The binder covered a long stretch of ribosomal protein S6 kinase A3, where helices and loops form a largely hydrophobic surface with charged residues at both ends. It was a 66-residue minibinder whose second helix supplied most of the contacts.

Target sequence: LHGNSVQFSDGYELREDIGVGSYSVCKRCIHKTTNMEYAVKVIIDKSKRDPSEEIEILLRYGQHPNVITLKDVYDDGKSVYLVTELMKGGELLDKILRQKFFSEREASAVLQTIARTVEYLHSQGVVHRDLKPSNILYVDESGNPESLRICDFGFAKQLRAENGLLMTPCYTANFVAPEVLKRQGYDAACDIWSLGVLLYTMLAGHTPFANGPDDTPGVILTRIGSGRFLLSGGNWDTVSEAAKDLVKKMLHVDPHQRFTAAQVLRHPWIA

Starting binder: MSERERLRAKAERVQKEIRALDERGDGPRSRKRRLDALFELLSIALALAIAQFIEEENDEAERRRR

The predicted pose of the binder on its target:
């Protein structure tokens, strides 16, 4: 983390935009002394979105091989610059669109890699809260699941005691209010549900619960609440029962009955 | 105002975006944004379902204290 006396432009040269958000711009940049390429997320108005927790999570957990690596942070008083490894292989979302659907072997390899990473984060008391294919990127064009990175921790939360101490779910039962632990559990279950939607989409070629403009928000919410989604017809007729079973377990409507990341990793379709 | 009202308003905005994308026609960038928006809508819908589930548990807990 660099203070006001050290500027981003001292070490890096900006290049083209590679993404734009409501409160941030993402650009390619070059480290001046090594000529290595990186991405920089420029958070323009930190008074509207405080990046502090995102930065702390990335610094603390970014050494995991499938979490995006934070290289540098700069704060010039007006903007915050998050320098990360450059994702040269594009989004998982792009791959889903190009292939229409994945083989079970491909889907299993992707899910295994991401679920291991989610298990790690959850075990450390971190919930991502925005898992989707556009936030799962490849570092290179190899197509290897080892190239996958979970990105964008802007909605992520770290479990803490009231005094600020870092807590994990298994250690914190006596030091954190019951309602905070309950909400942590719901948020972790939401991460798993999001992975279930991803798995469904990789196998079916379309999302569960919602498919087109004729599906009103009310209908979609009713389907989610009832747990109704199709596992037959189309590509599903060629998908194994083990894969379908895992989808059901990850998309269970009751968060108390939904699989944890550890249970996903132990499921016969993955293991 | 309420978390549920905010989530419903956000869901309506995302659904409107999906309709607008469908009206613009079928290009690669439009298909990508549309699928991303569907994932977002599903995430919001889950948050609404969980909020309702939590409210029902709290209501049951209050009844038991009586």
């Amino acid at each position: 983390l660099h203070g006001n006396s050290v500027q981003f432009s001292d070490g890096y040269e900006l290049r083209e935009d590679i993404g734009v958000g409501s409160y941030s711009v993402c650009k390619r940049c070059i480290h001046k002394t090594t000529n290595m390429e990186y991405a920089v997320k420029v958070i323009i108005d930190k008074s509207k979105r405080d990046p502090s927790e995102e930065i702390e999570i990335l610094l603390r957990y970014g050494q995991h091989p499938n979490v995006i690596t934070l290289k540098d942070v700069y704060d010039d008083g007006k903007s915050v610059y998050l320098v990360t490894e450059l994702m040269k292989g594009g989004e998982l979302l792009d791959k889903i669109l190009r292939q229409k659907f994945f083989s079970e072997r491909e889907a299993s390899a992707v899910l295994q890699t991401i679920a291991r990473t989610v298990e790690y984060l959850h075990s450390q008391g971190v919930v991502h809260r925005d898992l989707k294919p556009s936030n799962i990127l490849y570092v290179d064009e190899s197509g290897n699941p080892e190239s996958l990175r979970i990105c964008d921790f802007g909605f992520a939360k770290q479990l803490r005691a009231e005094n600020g101490l870092l807590m994990t779910p298994c250690y914190t039962a006596n030091f954190v209010a019951p309602e905070v632990l309950k909400r942590q559990g719901y948020d972790a279950a939401c991460d798993i549900w999001s992975l279930g939607v991803l798995l469904y989409t990789m196998l079916a070629g379309h999302t569960p619960f919602a498919n087109g403009p004729d599906d009103t928000p009310g209908v979609i919410l009713t389907r989610i609440g009832s747990g109704r989604f199709l596992l037959s017809g189309g590509n599903w007729d060629t998908v194994s029962e083990a894969a379908k079973d895992l989808v059901k377990k990850m998309l269970h409507v009751d968060p108390h009955q939904r699989f944890t990341a550890a249970q996903v990793l132990r499921h016969p379709w993955i293991a | 105002m309420s978390e549920r009202e905010r989530l419903r308003a956000k869901a309506e905005r995302v659904q409107k975006e999906i309709r607008a994308l469908d009206e613009r026609g079928d290009g690669p960038r439009s298909r990508k944004r549309r699928l991303d928006a569907l994932f977002e809508l599903l995430s919001i819908a889950l948050a609404l379902a969980i909020a309702q589930f939590i409210e029902e548990e709290n209501d049951e807990a209050e009844r038991r204290r009586r």

All structures and binding changes described here were computed, and none was checked by measurement. Each mutant was made from and compared with the baseline, the best design up to that point. Substitutions always refer to the binder.

## Mutant 1: F39Q/L42T

In the middle of helix 2, F39 lay against target K132, P133, V197, L198, T201 and T207, and L42 against target W193, T207, F209 and A210. Introduced into the binder, F39Q/L42T compromised the predicted affinity. Q39 kept only target P133 and V197, while T42 met target W193, F209 and I220. Smaller, polar side chains probably covered this greasy patch poorly.

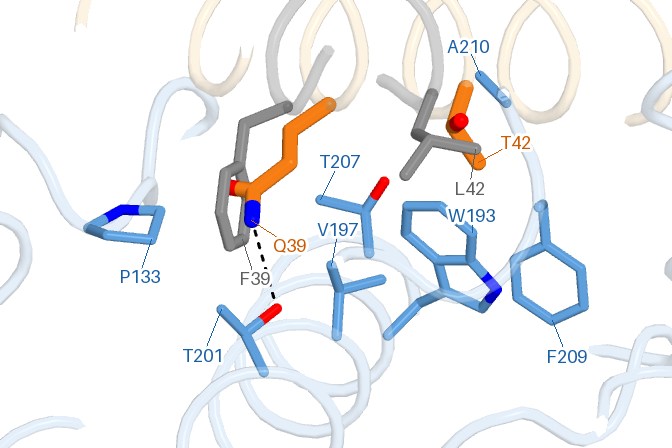
F39Q/L42T near target P133, W193, V197 and F209, with old side chains gray, new ones orange and target residues blue. In every panel, a dashed line is a polar contact in that particular model; only those that persist from model to model count as bonds in the text.

## Mutant 2: D36F/L38N

Earlier in helix 2, D36 formed a salt bridge with target K132, hydrogen-bonded to target S134 and touched target L93; L38 rested on target A210. The D36F/L38N variant was predicted to bind less tightly than the baseline. F36 merely touched target S134, and F39 lost some contact. New hydrogen bonds from N38 to target T207 and the A210 backbone apparently did not compensate.

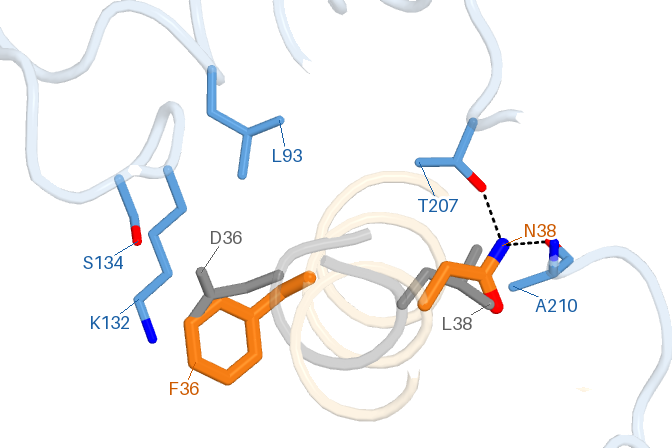
D36F/L38N with target L93, K132, S134, T207 and A210.

## Mutant 3: E3Q/R31Q

E3, in helix 1, formed a salt bridge with target R183, while R31, in helix 2, grazed target L97. E3Q/R31Q left the modelled binder about as sticky as before and was not kept. Q3 lost the bridge, suggesting that it mattered little, and Q31 remained marginal.

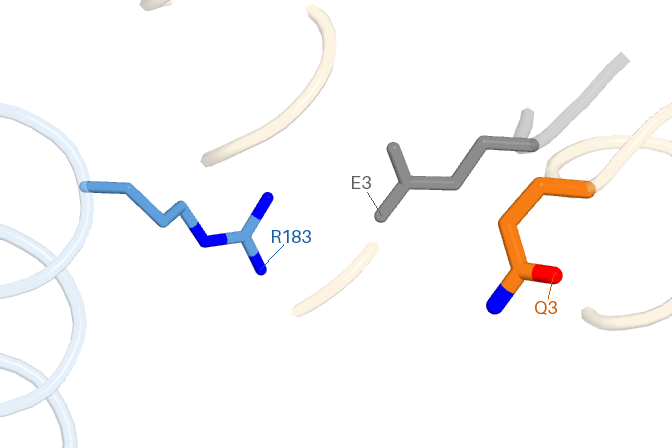
E3Q with target R183.

## Mutant 4: F39Y/E57H

F39 occupied the hydrophobic patch, and E57, late in helix 2, paired with target K182 and hydrogen-bonded to target Y186 and H256. When F39Y/E57H was introduced, the computed complex was weaker. Y39 gained a hydrogen bond to target T201 but lost target L198, and H57 simply leaned on target K182. Either burying a hydroxyl or losing the glutamate's polar bonds could explain this.

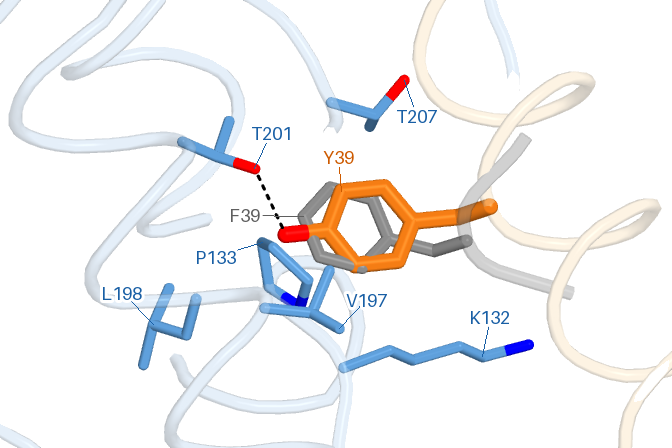
F39Y among target P133, V197, L198 and T201.

## Mutant 5: R34H/F39T

R34, in helix 2, hydrogen-bonded to the backbone of target N211, and F39 spanned the patch around target V197. Together, R34H/F39T gave a severely compromised predicted affinity. H34 had no steady contact and T39 reached only target K132, probably being too short to fill the space the ring had occupied.

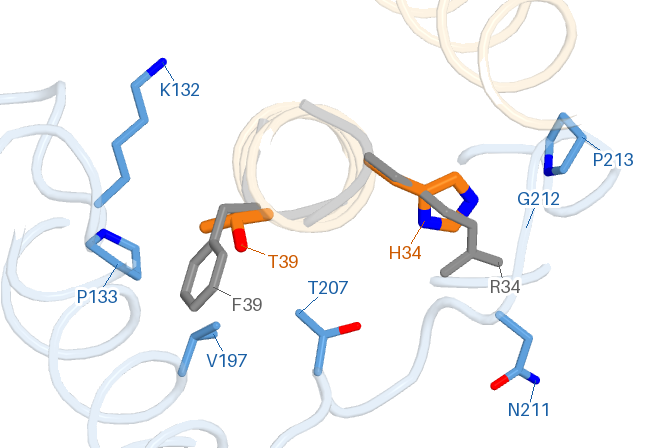
R34H/F39T with target K132, P133, V197 and N211.

## Mutant 6: K10E/L46H

K10, in helix 1, had no steady target contact; L46, in helix 2, sat against target C190 and W193. The K10E/L46H variant was predicted to bind more tightly and became the baseline. H46 retained both neighbours and added a hydrogen bond to target R258, although R34 lost its backbone bond. The new bond is a plausible cause, but E10, while still out of contact, also changed the binder's charge.

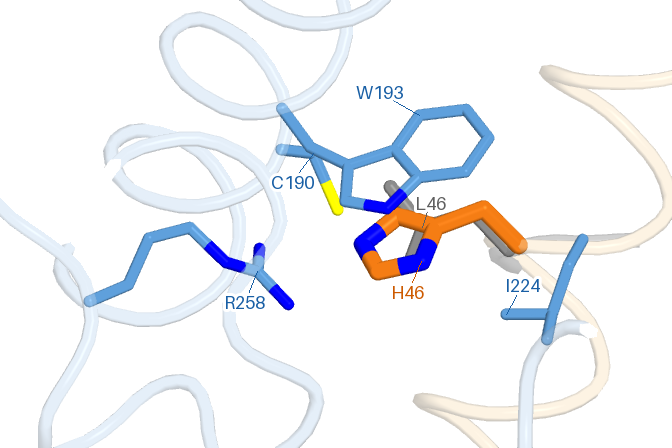
L46H beside target C190, W193, I224 and R258.

## Mutant 7: D22Y/H46W

D22, in helix 1, touched target P213, and H46 linked target C190, W193 and R258. D22Y/H46W rendered the modelled binder less sticky. Y22 stayed on the proline. W46 reached further, to target I224 and V253, but lost the hydrogen bond, and A45 parted from target I220. Extra bulk seemed a poor exchange for that bond.

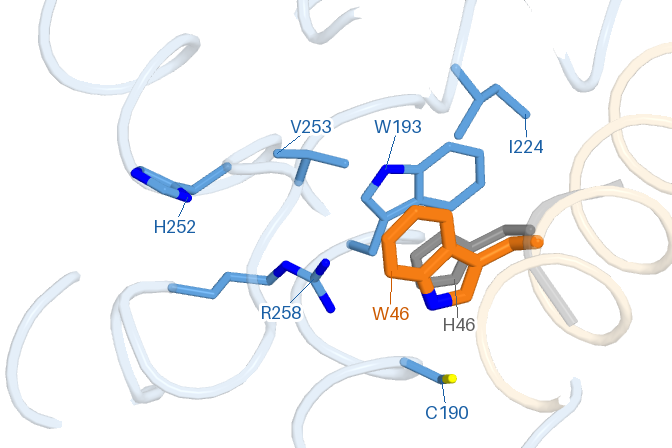
H46W among target W193, I224, V253 and R258.

## Mutant 8: L35A/F39L

L35, in helix 2, covered target L93 and L97, one turn from F39 in its hydrophobic patch. With L35A/F39L, the predicted complex was weaker. A35 kept only target L93, while L39 touched target L93, P133 and T207 but no longer target V197, L198 or T201. Both remained nonpolar, so size and shape probably mattered too.

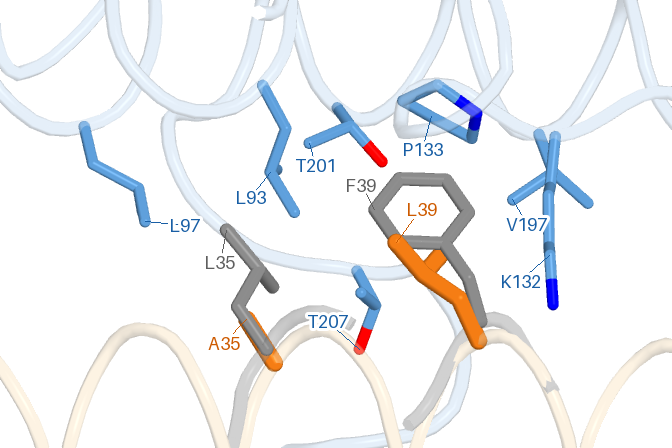
L35A/F39L with target L93, L97, P133, V197 and T207.

## Mutant 9: H46L/N58F

H46 held its hydrogen bond to target R258, and N58, late in helix 2, skimmed target K182. Introducing H46L/N58F lowered the computed affinity. L46 still met target C190 and W193 but lacked the bond, and F58 found no steady partner. Since E10 was still present, this supported a role for H46 in the earlier gain, without isolating it.

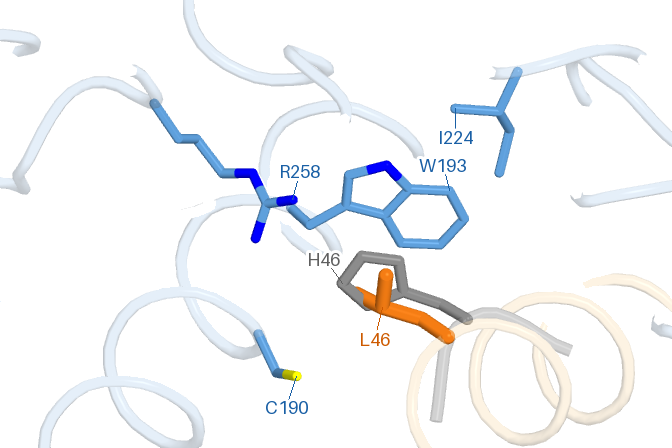
H46L beside target C190, W193, I224 and R258.

## Mutant 10: Q15H/A49Y

Q15, in helix 1, hydrogen-bonded to the backbone of target P213 and D215; A49, in helix 2, scarcely reached target L221 and I224. The Q15H/A49Y variant was predicted to bind more tightly and became the baseline. H15 preserved the backbone bonds and lay along target D215, T216 and P217. Y49 settled against target I224, G225 and V253, hydrogen-bonding to the valine's backbone. Either substitution, or both, may have helped by covering more surface.

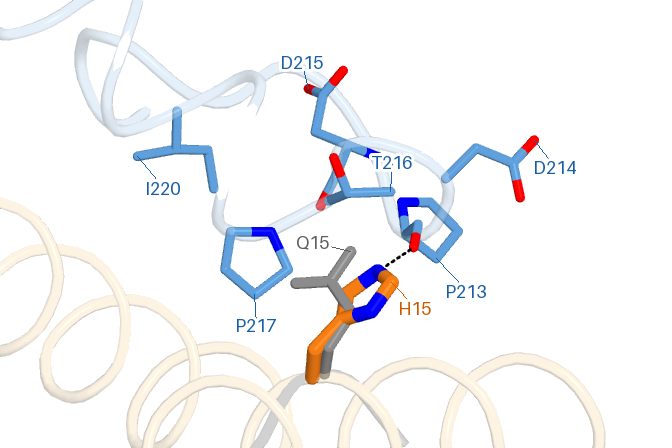
Q15H beside target P213, D215, T216 and P217.

## Mutant 11: H46I/L48M

H46 contacted target C190, W193, I224 and R258, while nearby L48 brushed target L221. H46I/L48M made the binder less sticky in the prediction. M48 engaged target L221, but I46 kept only target W193, and Y49 lost its backbone bond and its contact with target I224. The histidine may therefore also have helped to seat the tyrosine.

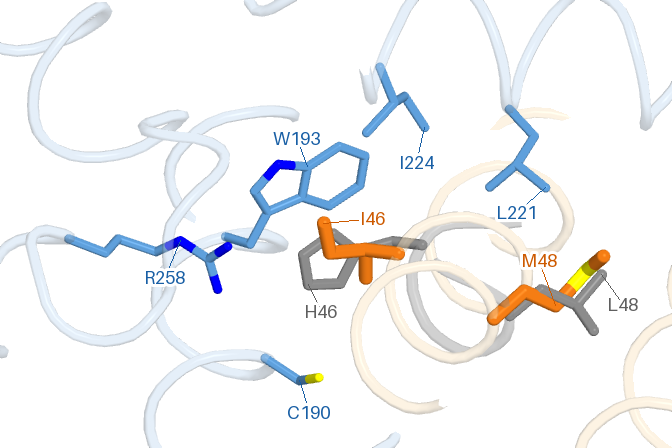
H46I/L48M with target C190, W193, L221 and R258.

## Mutant 12: E40S/A45L

In helix 2, E40 lay just within reach of target K132, and A45 touched target I220. When E40S/A45L was introduced, predicted binding was essentially no different, and the baseline stood. S40 hydrogen-bonded to target K132 and L45 added target P217. Helix 1 lost contacts with target T216 and P217, perhaps cancelling those gains.

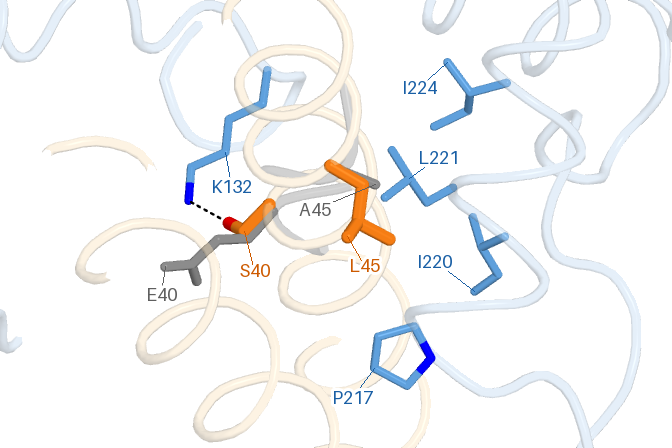
E40S/A45L with target K132, P217 and I220.

## Mutant 13: I50V/R66Y

I50, in helix 2, rested on target Y186, C190 and P255; the terminal R66 had no steady partner. I50V/R66Y roughly conserved the predicted affinity and was not carried forward. V50 kept only target Y186 and Y66 remained free, so the isoleucine's extra reach seemed dispensable.

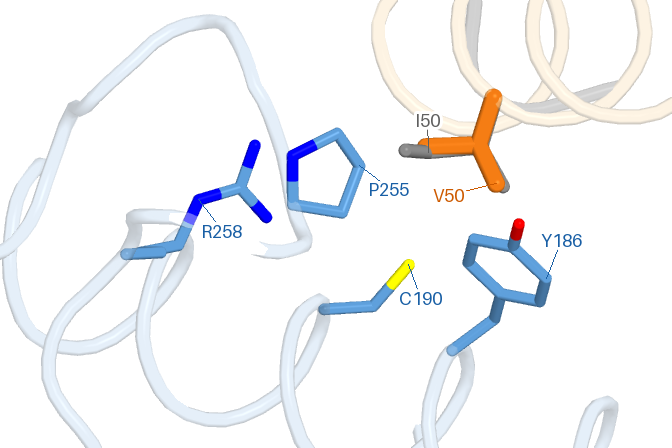
I50V near target Y186, C190 and P255.

## Mutant 14: S43W/F53Y

In helix 2, S43 grazed target W193 and S194, and F53 lay against target Y186, P255 and H256. The S43W/F53Y variant was predicted to bind about as tightly as the baseline, which was retained. W43 reached target R129, and Y53 added a hydrogen bond to target D254. The contacts do not explain why these additions brought no gain.

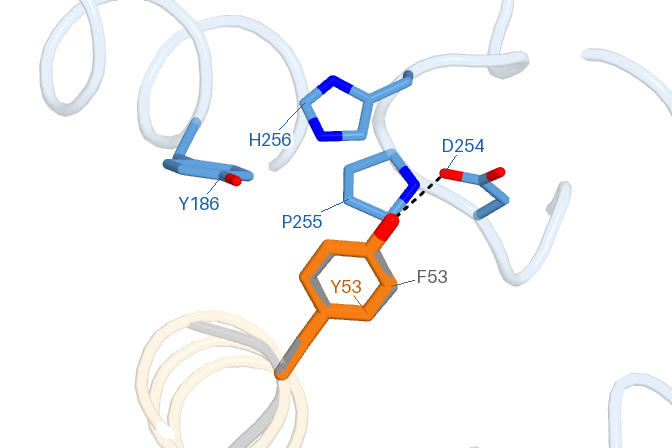
F53Y with target Y186, D254, P255 and H256.

## Mutant 15: E3D/Q52R

E3 paired with target R183, and Q52, in helix 2, skimmed target L221. E3D/Q52R rendered the modelled binder neither more nor less sticky, and the baseline stayed. D3 lost the salt bridge, which again looked expendable, while R52 only brushed target G225.

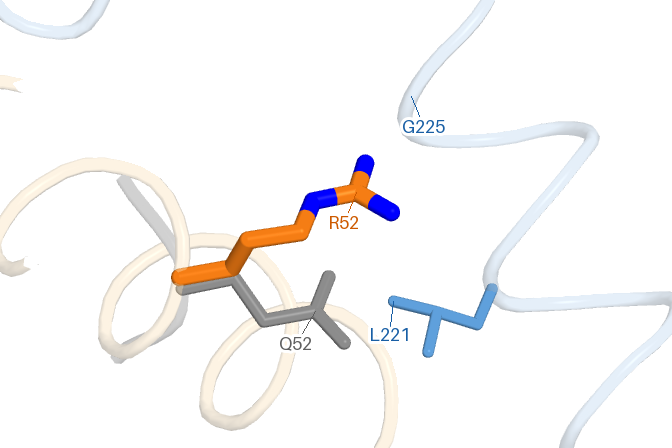
Q52R near target L221 and G225.

## Mutant 16: F53I/N58E

F53 covered target Y186, P255 and H256, and N58 had no lasting contact. With F53I/N58E, the computed complex was about as tight, and neither substitution was kept. I53 held target Y186 and P255, and E58 stayed unengaged. An aromatic ring appeared unnecessary at binder position 53.

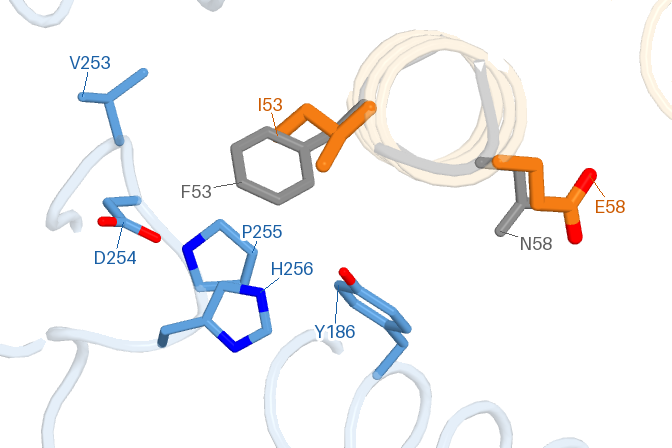
F53I/N58E with target Y186, P255 and H256.

## Mutant 17: H15N/E40M

H15 bonded to the backbone of target P213 and D215 and lay along target D215 to P217; E40 hardly met target K132. H15N/E40M gave a similar predicted affinity, leaving the baseline in place. N15 retained only target P217, and M40 stayed peripheral. This tolerance hints that Y49 contributed more than H15 in mutant 10.

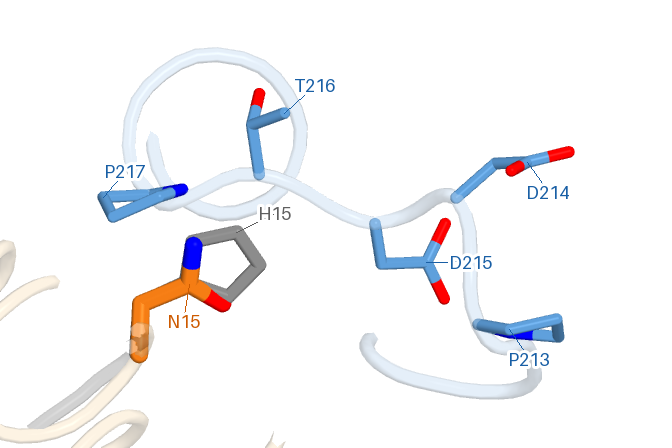
H15N beside target P213, D215, T216 and P217.

## Mutant 18: L35F/I54F

L35 sat on target L93 and L97, and I54, further along helix 2, on target Y186. The L35F/I54F variant was predicted to bind less tightly than the baseline. F35 added target I96, T201 and T207, and F54 added target K182 and R183, but E57 lost its salt bridge to target K182. The larger rings may have crowded sites that were already adequately filled.

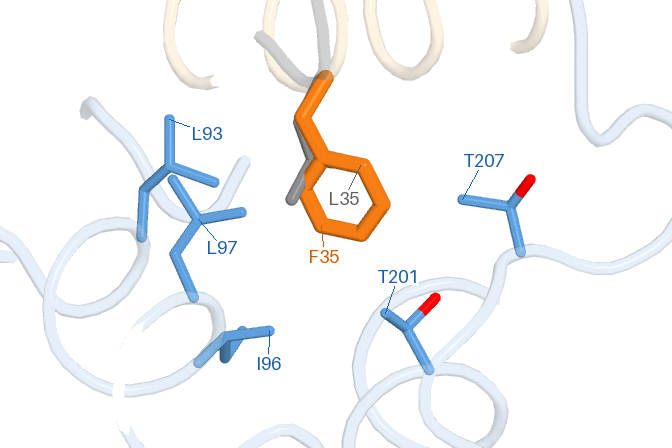
L35F among target L93, I96, L97, T201 and T207.

## The resulting design and the target's preferences

The best design was mutant 10, carrying K10E/Q15H/L46H/A49Y. Its predicted binding was far better than that of the starting binder, and its interface was modelled with confidence.

Final binder: MSERERLRAEAERVHKEIRALDERGDGPRSRKRRLDALFELLSIAHALYIAQFIEEENDEAERRRR

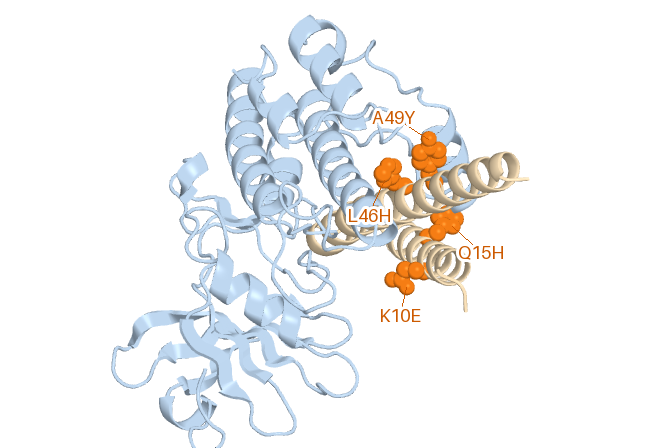
The whole final complex, with the target pale blue, the binder pale orange and side chains that differ from the start as orange spheres.

Because substitutions came in pairs, the preferences of single positions remain inferences. The predictions favored a hydrophobic face on binder helix 2, with L35 on target L93 and L97, F39 among target P133, V197, T201 and T207, and L42 on target W193. Further along, they favored rings that both cover surface and form a hydrogen bond: H46 to target R258, and Y49 to the backbone of target V253. They also favored keeping the flanking acids, D36 beside target S134 and E57 beside target K182.

Binder positions 3, 15, 40, 50 and 53 tolerated changes with little predicted effect. The changes to avoid, by these predictions, were shrinking the hydrophobic core or making it polar, replacing H46 with leucine, isoleucine or tryptophan, and enlarging L35 and I54 together. Added bulk was not favored where an existing hydrogen bond at H46 or salt bridge at E57 was lost with it.